# A helical minibinder against a bacterial nucleotidyltransferase domain-containing protein

The starting design is a three-helix minibinder of 63 residues, modelled against a helix and neighboring loops of a bacterial nucleotidyltransferase domain-containing protein.

Target sequence: MGNNQVVKDMSDEQVEKRIVRLAFDGDALAYREFCAKLKAGLPEGTGVALRGSVVTNKRWEDGKPFDAGGRGSSDLDVTLIGDKVMEFWNEDAFYIPGLHTKPLCDEDPGIAPALNPLREEIQILAGRPVNFQATSNFILFTRDVLFDEPYRTVIEPQKAP

Starting binder: REVTDEDVLAAYARAVREHFGEEEAEAKVEKFRDLLPAYKDPFLRYADSPEALVEFFSSAFAR

Computed backbone of the complex, before any changes:
Amino acid sequence: MGNNQVVKDMSDEQVEKRIVRLAFDGDALAYREFCAKLKAGLPEGTGVALRGSVVTNKRWEDGKPFDAGGRGSSDLDVTLIGDKVMEFWNEDAFYIPGLHTKPLCDEDPGIAPALNPLREEIQILAGRPVNFQATSNFILFTRDVLFDEPYRTVIEPQKAP
Amino acid sequence: REVTDEDVLAAYARAVREHFGEEEAEAKVEKFRDLLPAYKDPFLRYADSPEALVEFFSSAFAR
């Protein structure tokens, strides 16, 4: 009922319902807890967006649906938006300095180690691997418009005071 | 030297060919050509040479 619909034809509400269905078994309370934990554990004003197959229902590597390898097999790609959160990454862990970091993940946990307690807590809530990547709004927009990498903002970023 | 519209387009074209393959890239390059007047100036803030543009587009998609 919407699994095949492309993101550009979906409302924000439809995309959010897809995320809850795919990654949280339709449990809206678990989804709200996920968002609340991220907001509480990140610097004030940090935005959060989801990208990848939980949004598109299309895995990058083979085009198959989210969790095609089994429940919980697909990673949750969490994008963090804000200047303060980028400071957690080591200087050499950027694809584009100041704009786009390498992903903090189980395979590379040393590049932003202070975020691992939160990331591990979120992994328990989501029941799957969770990757954190800090990215600017400009890069997110560029990826969406120019590279067909849509995203869904689930916590709006705010200006640092 | 000054970065031209063709420099920006060539850098984008290279990135999309590498990412999507030749066949799909043609449509994306034509779409970007239409968008270029609106998007060129923001990119020049971060990449002010042809070489930097190539690296910027390649890095922007890095997962």

The binder's first helix lies against target Leu146 and Phe147. Its second covers target Phe138, Phe141 and Leu146, and its third reaches from Phe147 to the target loop bearing Tyr95 and Ile96. Binder Lys28 forms a salt bridge with target Asp148.

All structures and binding outcomes here are computational estimates, and none has been measured. Each trial is compared with the parent sequence, the best design up to that point, and every swap is in the binder.

## Trial 1: tyrosine 46 to lysine

Tyr46, in the second helix, rests against target Leu99 and Phe138. The lysine variant ranks lower and is set aside. Its pose is uncertain, but a flexible, charged chain is probably a poor substitute for a ring on this nonpolar patch.

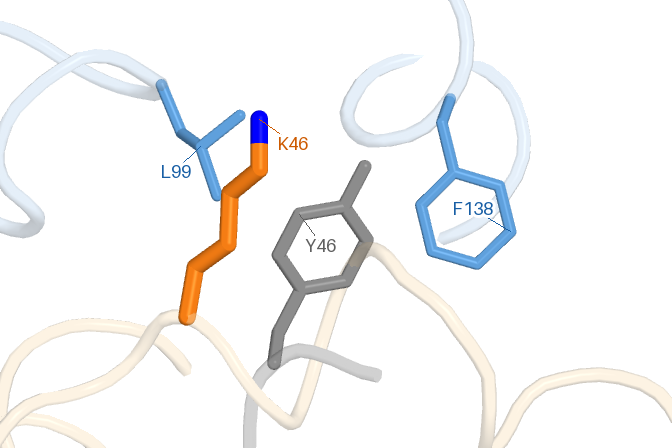
Tyrosine 46 to lysine near target Leu99 and Phe138, with the old side chain gray, the new one orange and target residues blue. Throughout, dashed lines are the polar contacts of just the one model drawn; the text counts only contacts that most of the models share.

## Trial 2: phenylalanine 57 to aspartate

Phe57 meets target Phe147 from the third helix. Aspartate here is predicted to weaken binding, so phenylalanine stays. The variant cannot be placed reliably, though burying a carboxylate beside an aromatic ring would likely be costly.

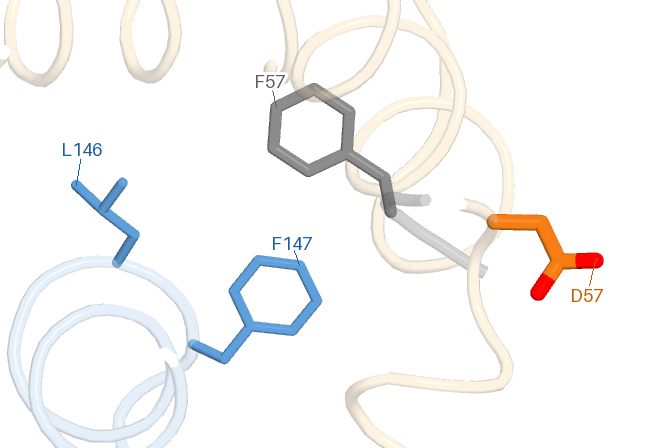
Phenylalanine 57 to aspartate, with target Leu146 and Phe147.

## Trial 3: alanine 15 to valine

Ala15, in the first helix, also touches target Phe147. With valine the design ranks far higher and becomes the parent sequence. Val15 keeps that contact, and binder Ala60 now meets target Ile139. The added methyl groups plausibly fill space beside the Phe147 ring.

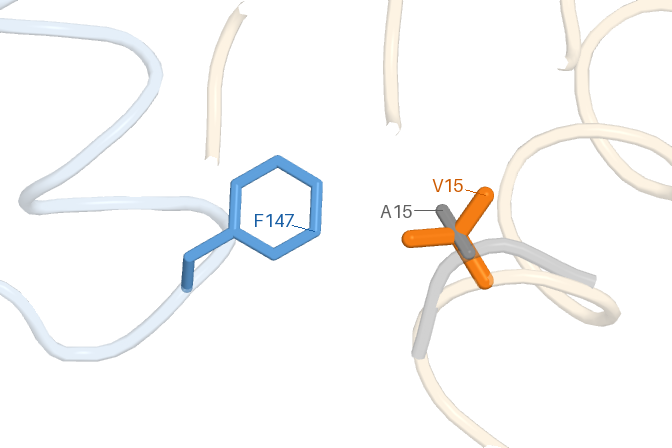
Alanine 15 to valine beside target Phe147.

## Trial 4: phenylalanine 20 to leucine, lysine 31 to methionine, alanine 60 to isoleucine

These swaps fall one in each helix. Phe20 lies against target Phe147, Lys31 hydrogen-bonds to the backbone of target Val145, and Ala60 touches target Ile139 while its backbone bonds to Arg143. The combination ranks worse and is not kept.

Leu20 and Met31 only graze the target. Ile60 adds contacts with target His100, Thr142 and Phe147, but binder Ser59 loses target Tyr95. The losses may outweigh the gains, although no single swap can be blamed.

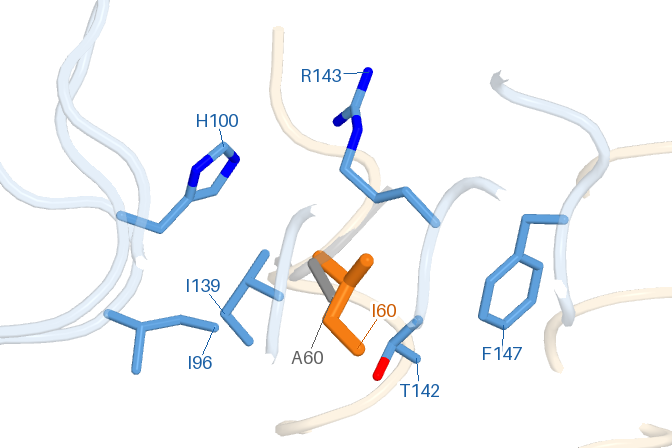
Alanine 60 to isoleucine among target Ile96, His100, Ile139, Thr142, Arg143 and Phe147.

## Trial 5: proline 42 to glutamine

Pro42 sits in the second helix against target Phe138. The glutamine variant is expected to be a much stronger binder and is carried forward. Gln42 touches the same residue, so the contacts do not explain the gain. Glutamine may steady the helix by restoring the backbone amide hydrogen that proline lacks.

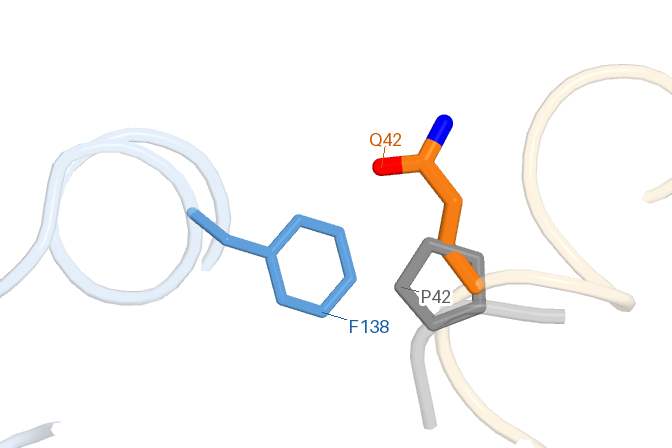
Proline 42 to glutamine beside target Phe138.

## Trial 6: valine 16 to serine

Val16 is another first-helix neighbor of target Phe147. Serine is computed to be unfavorable, and the parent sequence stands. Ser16 scarcely reaches the ring, while binder His19 comes into contact with it. In this setting, histidine apparently does not make up for the lost nonpolar packing.

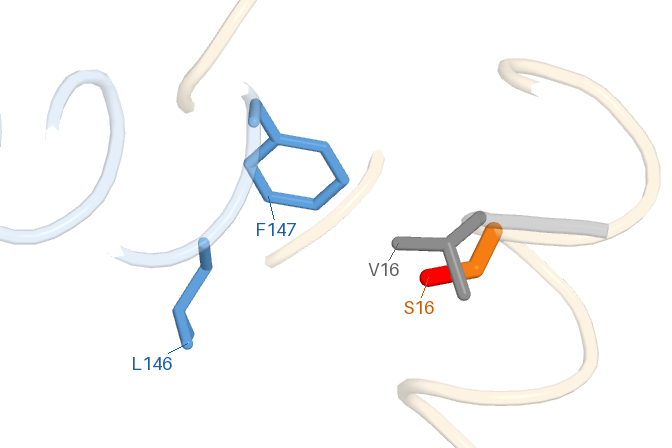
Valine 16 to serine, with target Leu146 and Phe147.

## Trial 7: phenylalanine 61 to leucine

Phe61 ends the third helix, touching target Phe147 and Glu149 and hydrogen-bonding through its backbone to target Arg143. Leucine ranks about the same and is not adopted. It gives up Glu149 but keeps the other two partners, which suggests that an aromatic ring is optional here.

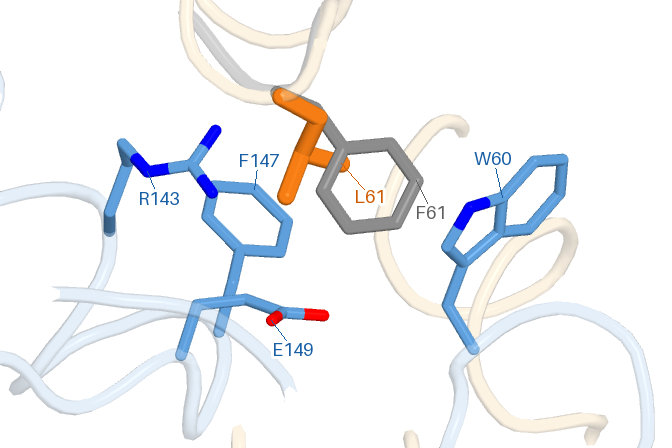
Phenylalanine 61 to leucine among target Trp60, Arg143, Phe147 and Glu149.

## Trial 8: alanine 62 to serine

Ala62, in the binder's tail, touches target Tyr95 and makes backbone hydrogen bonds to target His100 and Arg143. The swap leaves predicted binding essentially unchanged, and alanine remains. Ser62 preserves these interactions, probably because they depend little on the side chain.

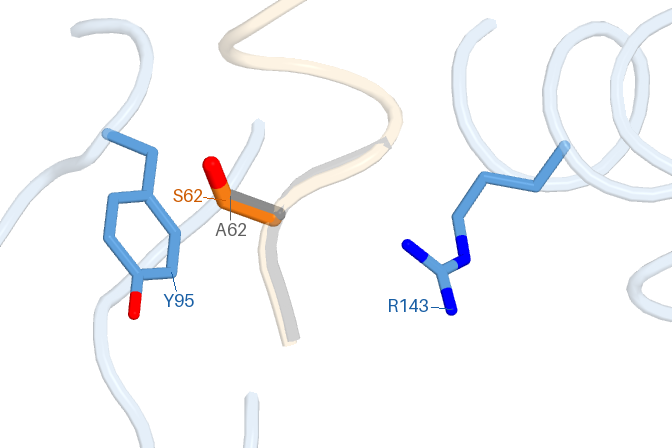
Alanine 62 to serine, with target Tyr95 and Arg143.

## Trial 9: phenylalanine 32 to leucine

Phe32 leans on target Leu146 from the second helix. The leucine variant ranks level with the parent sequence, which is retained. Leu32 makes the same contact, so either hydrophobic side chain seems sufficient.

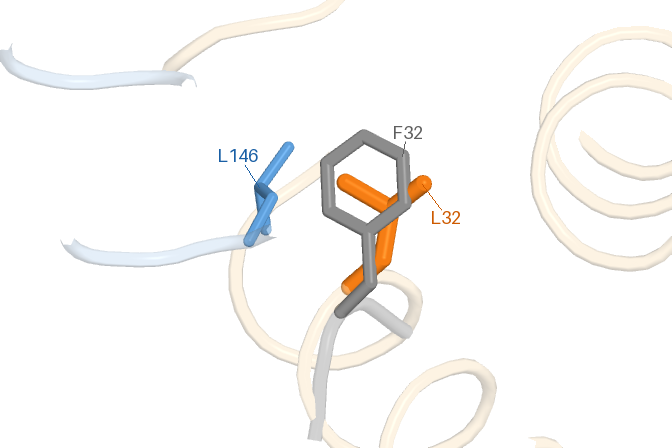
Phenylalanine 32 to leucine beside target Leu146.

## Trial 10: phenylalanine 20 to isoleucine

Phe20 reaches target Phe147 from the end of the first helix. Isoleucine ranks far worse and is dropped. Ile20 has no consistent contact with the target, presumably because its shorter, branched chain cannot span the gap.

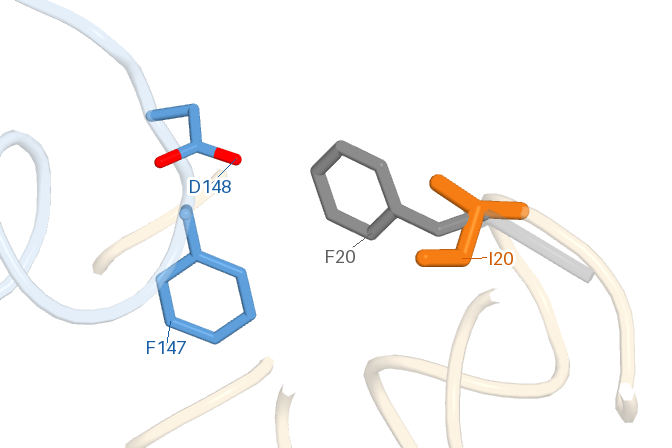
Phenylalanine 20 to isoleucine, with target Phe147 and Asp148.

## Trial 11: glutamine 42 to phenylalanine

Gln42 lies against target Phe138. Replacing it with phenylalanine is predicted to weaken binding, so glutamine stays. Phe42 still touches Phe138, leaving the cause unclear. A flexible polar chain may suit this site better than a rigid ring, even opposite an aromatic partner.

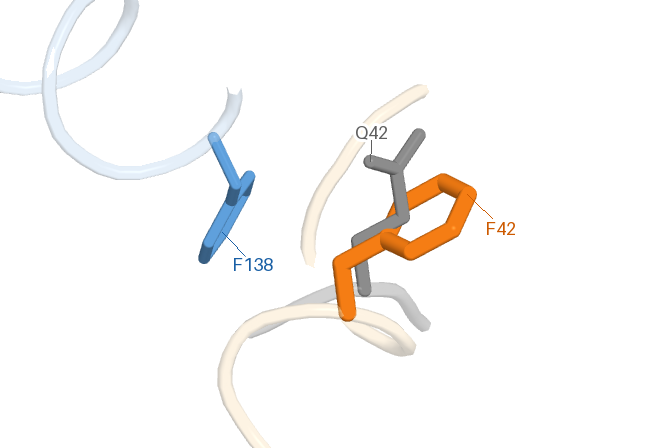
Glutamine 42 to phenylalanine beside target Phe138.

## Trial 12: valine 16 to serine, serine 59 to glutamine, phenylalanine 61 to leucine

Val16 and Phe61 both contact target Phe147, while Ser59, in the third helix, touches target Tyr95 and Ile96. Together the swaps rank higher, and all three enter the parent sequence.

Gln59 keeps both neighbors and adds a hydrogen bond to the Tyr95 backbone. Leu61 stays on Phe147, and Ser16 only brushes it. Binder His19 now bonds to the Phe147 backbone and lies against target Phe147 and Glu149. Since Ser16 alone ranks lower and Leu61 alone is neutral, glutamine's longer reach may contribute. It is not tested separately, however, and the swaps may act jointly.

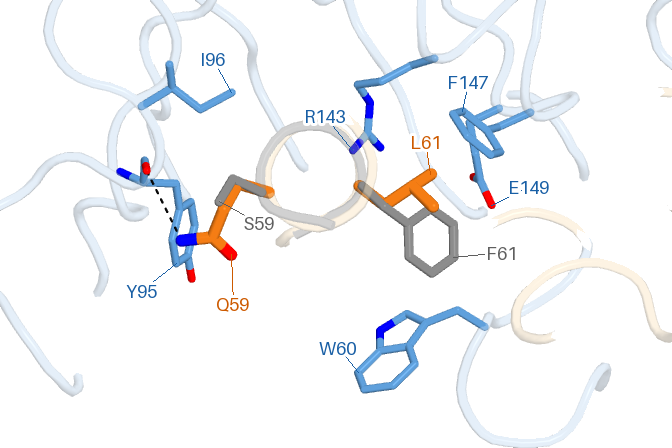
Phenylalanine 61 to leucine and serine 59 to glutamine, with target Trp60, Tyr95, Ile96, Arg143, Phe147 and Glu149.

## Trial 13: phenylalanine 20 to leucine, phenylalanine 43 to glutamate, alanine 62 to tyrosine

In the parent sequence, Phe20 touches target Phe147 and Asp148, second-helix Phe43 bridges target Phe138 and Leu146, and Ala62 meets target Tyr95 and His100. This variant is expected to be a much weaker binder and is discarded.

Leu20 and Tyr62 keep their partners, but Glu43 loses Leu146 and hardly reaches Phe138. Binder Tyr46 also leaves target Leu99 and Phe138. A charge in this hydrophobic cluster is a plausible cause, though the trial does not isolate it.

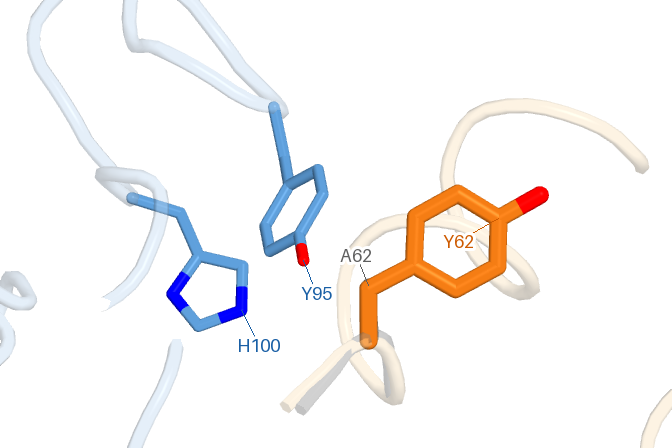
Alanine 62 to tyrosine, with target Tyr95 and His100.

## Trial 14: alanine 62 to methionine

Ala62 rests on target Tyr95, with its backbone bonded to target His100. Methionine makes no appreciable difference to the ranking and is not kept. Met62 holds both contacts, again suggesting that side-chain size matters little here.

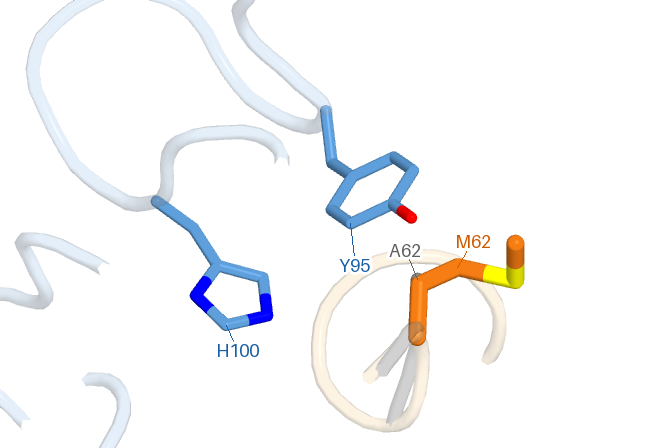
Alanine 62 to methionine, with target Tyr95 and His100.

## Trial 15: phenylalanine 57 to alanine

Phe57 now contacts target Thr142 as well as Phe147. Trimming it to alanine is computed to be unfavorable, and the ring is retained. Ala57 touches only Phe147. Together with the aspartate result, this implies a need for nonpolar bulk.

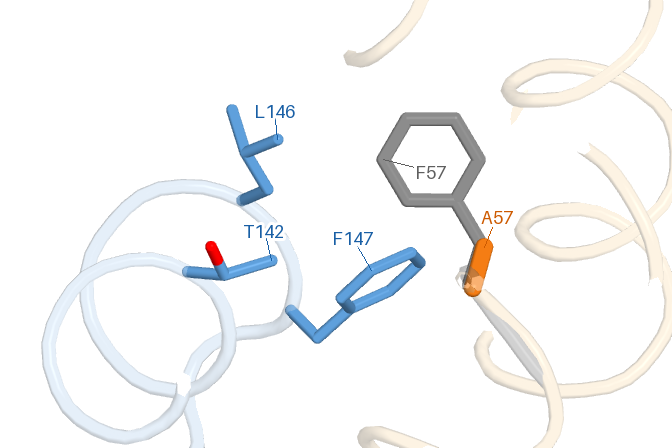
Phenylalanine 57 to alanine, with target Thr142, Leu146 and Phe147.

## Trial 16: tyrosine 12 to arginine

Tyr12, in the first helix, covers target Leu146 and Phe147 and hydrogen-bonds to the Leu146 backbone. Arginine ranks far lower, so tyrosine stays. Arg12 keeps the same partners, yet binder His19 loses its hold on target Phe147 and Glu149. The positive charge may sit poorly on this nonpolar surface and unsettle nearby packing.

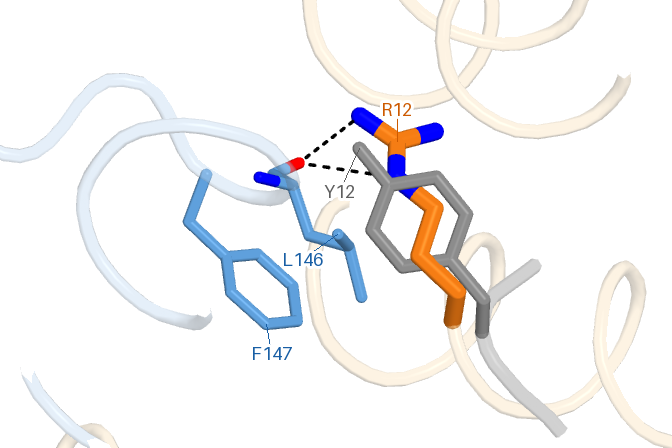
Tyrosine 12 to arginine, with target Leu146 and Phe147.

## The resulting design

The best design overall comes from trial 12 and ranks far higher than the start. It carries alanine 15 to valine, valine 16 to serine, proline 42 to glutamine, serine 59 to glutamine and phenylalanine 61 to leucine.

Final binder: REVTDEDVLAAYARVSREHFGEEEAEAKVEKFRDLLPAYKDQFLRYADSPEALVEFFSQALAR

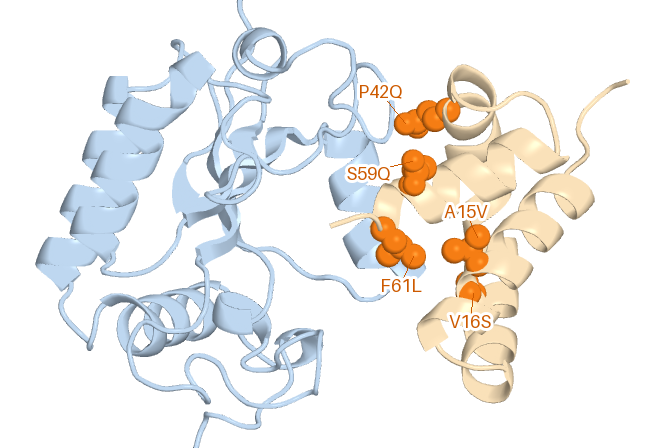
The final complex, with the target pale blue, the binder pale orange and side chains that differ from the start as orange spheres.

## What this target wants from a binder

The predictions favor a hydrophobic enclosure around target Leu146 and Phe147, built from aromatic rings at binder positions 12, 20 and 57 and valine at 15. Leucine serves as well as phenylalanine at 32 and 61. Around target Phe138, they favor keeping binder Phe43 and Tyr46, with glutamine at 42.

Hydrogen bonds to the target backbone, from binder Tyr12, His19 and Gln59, accompany this packing in the best model. Serine at 16 is favored only alongside Gln59 and Leu61, while position 62 tolerates alanine, serine or methionine.

The changes to avoid, by these predictions, are charges at binder positions 12, 46, 57 and probably 43, isoleucine at 20, alanine at 57, and proline or phenylalanine at 42.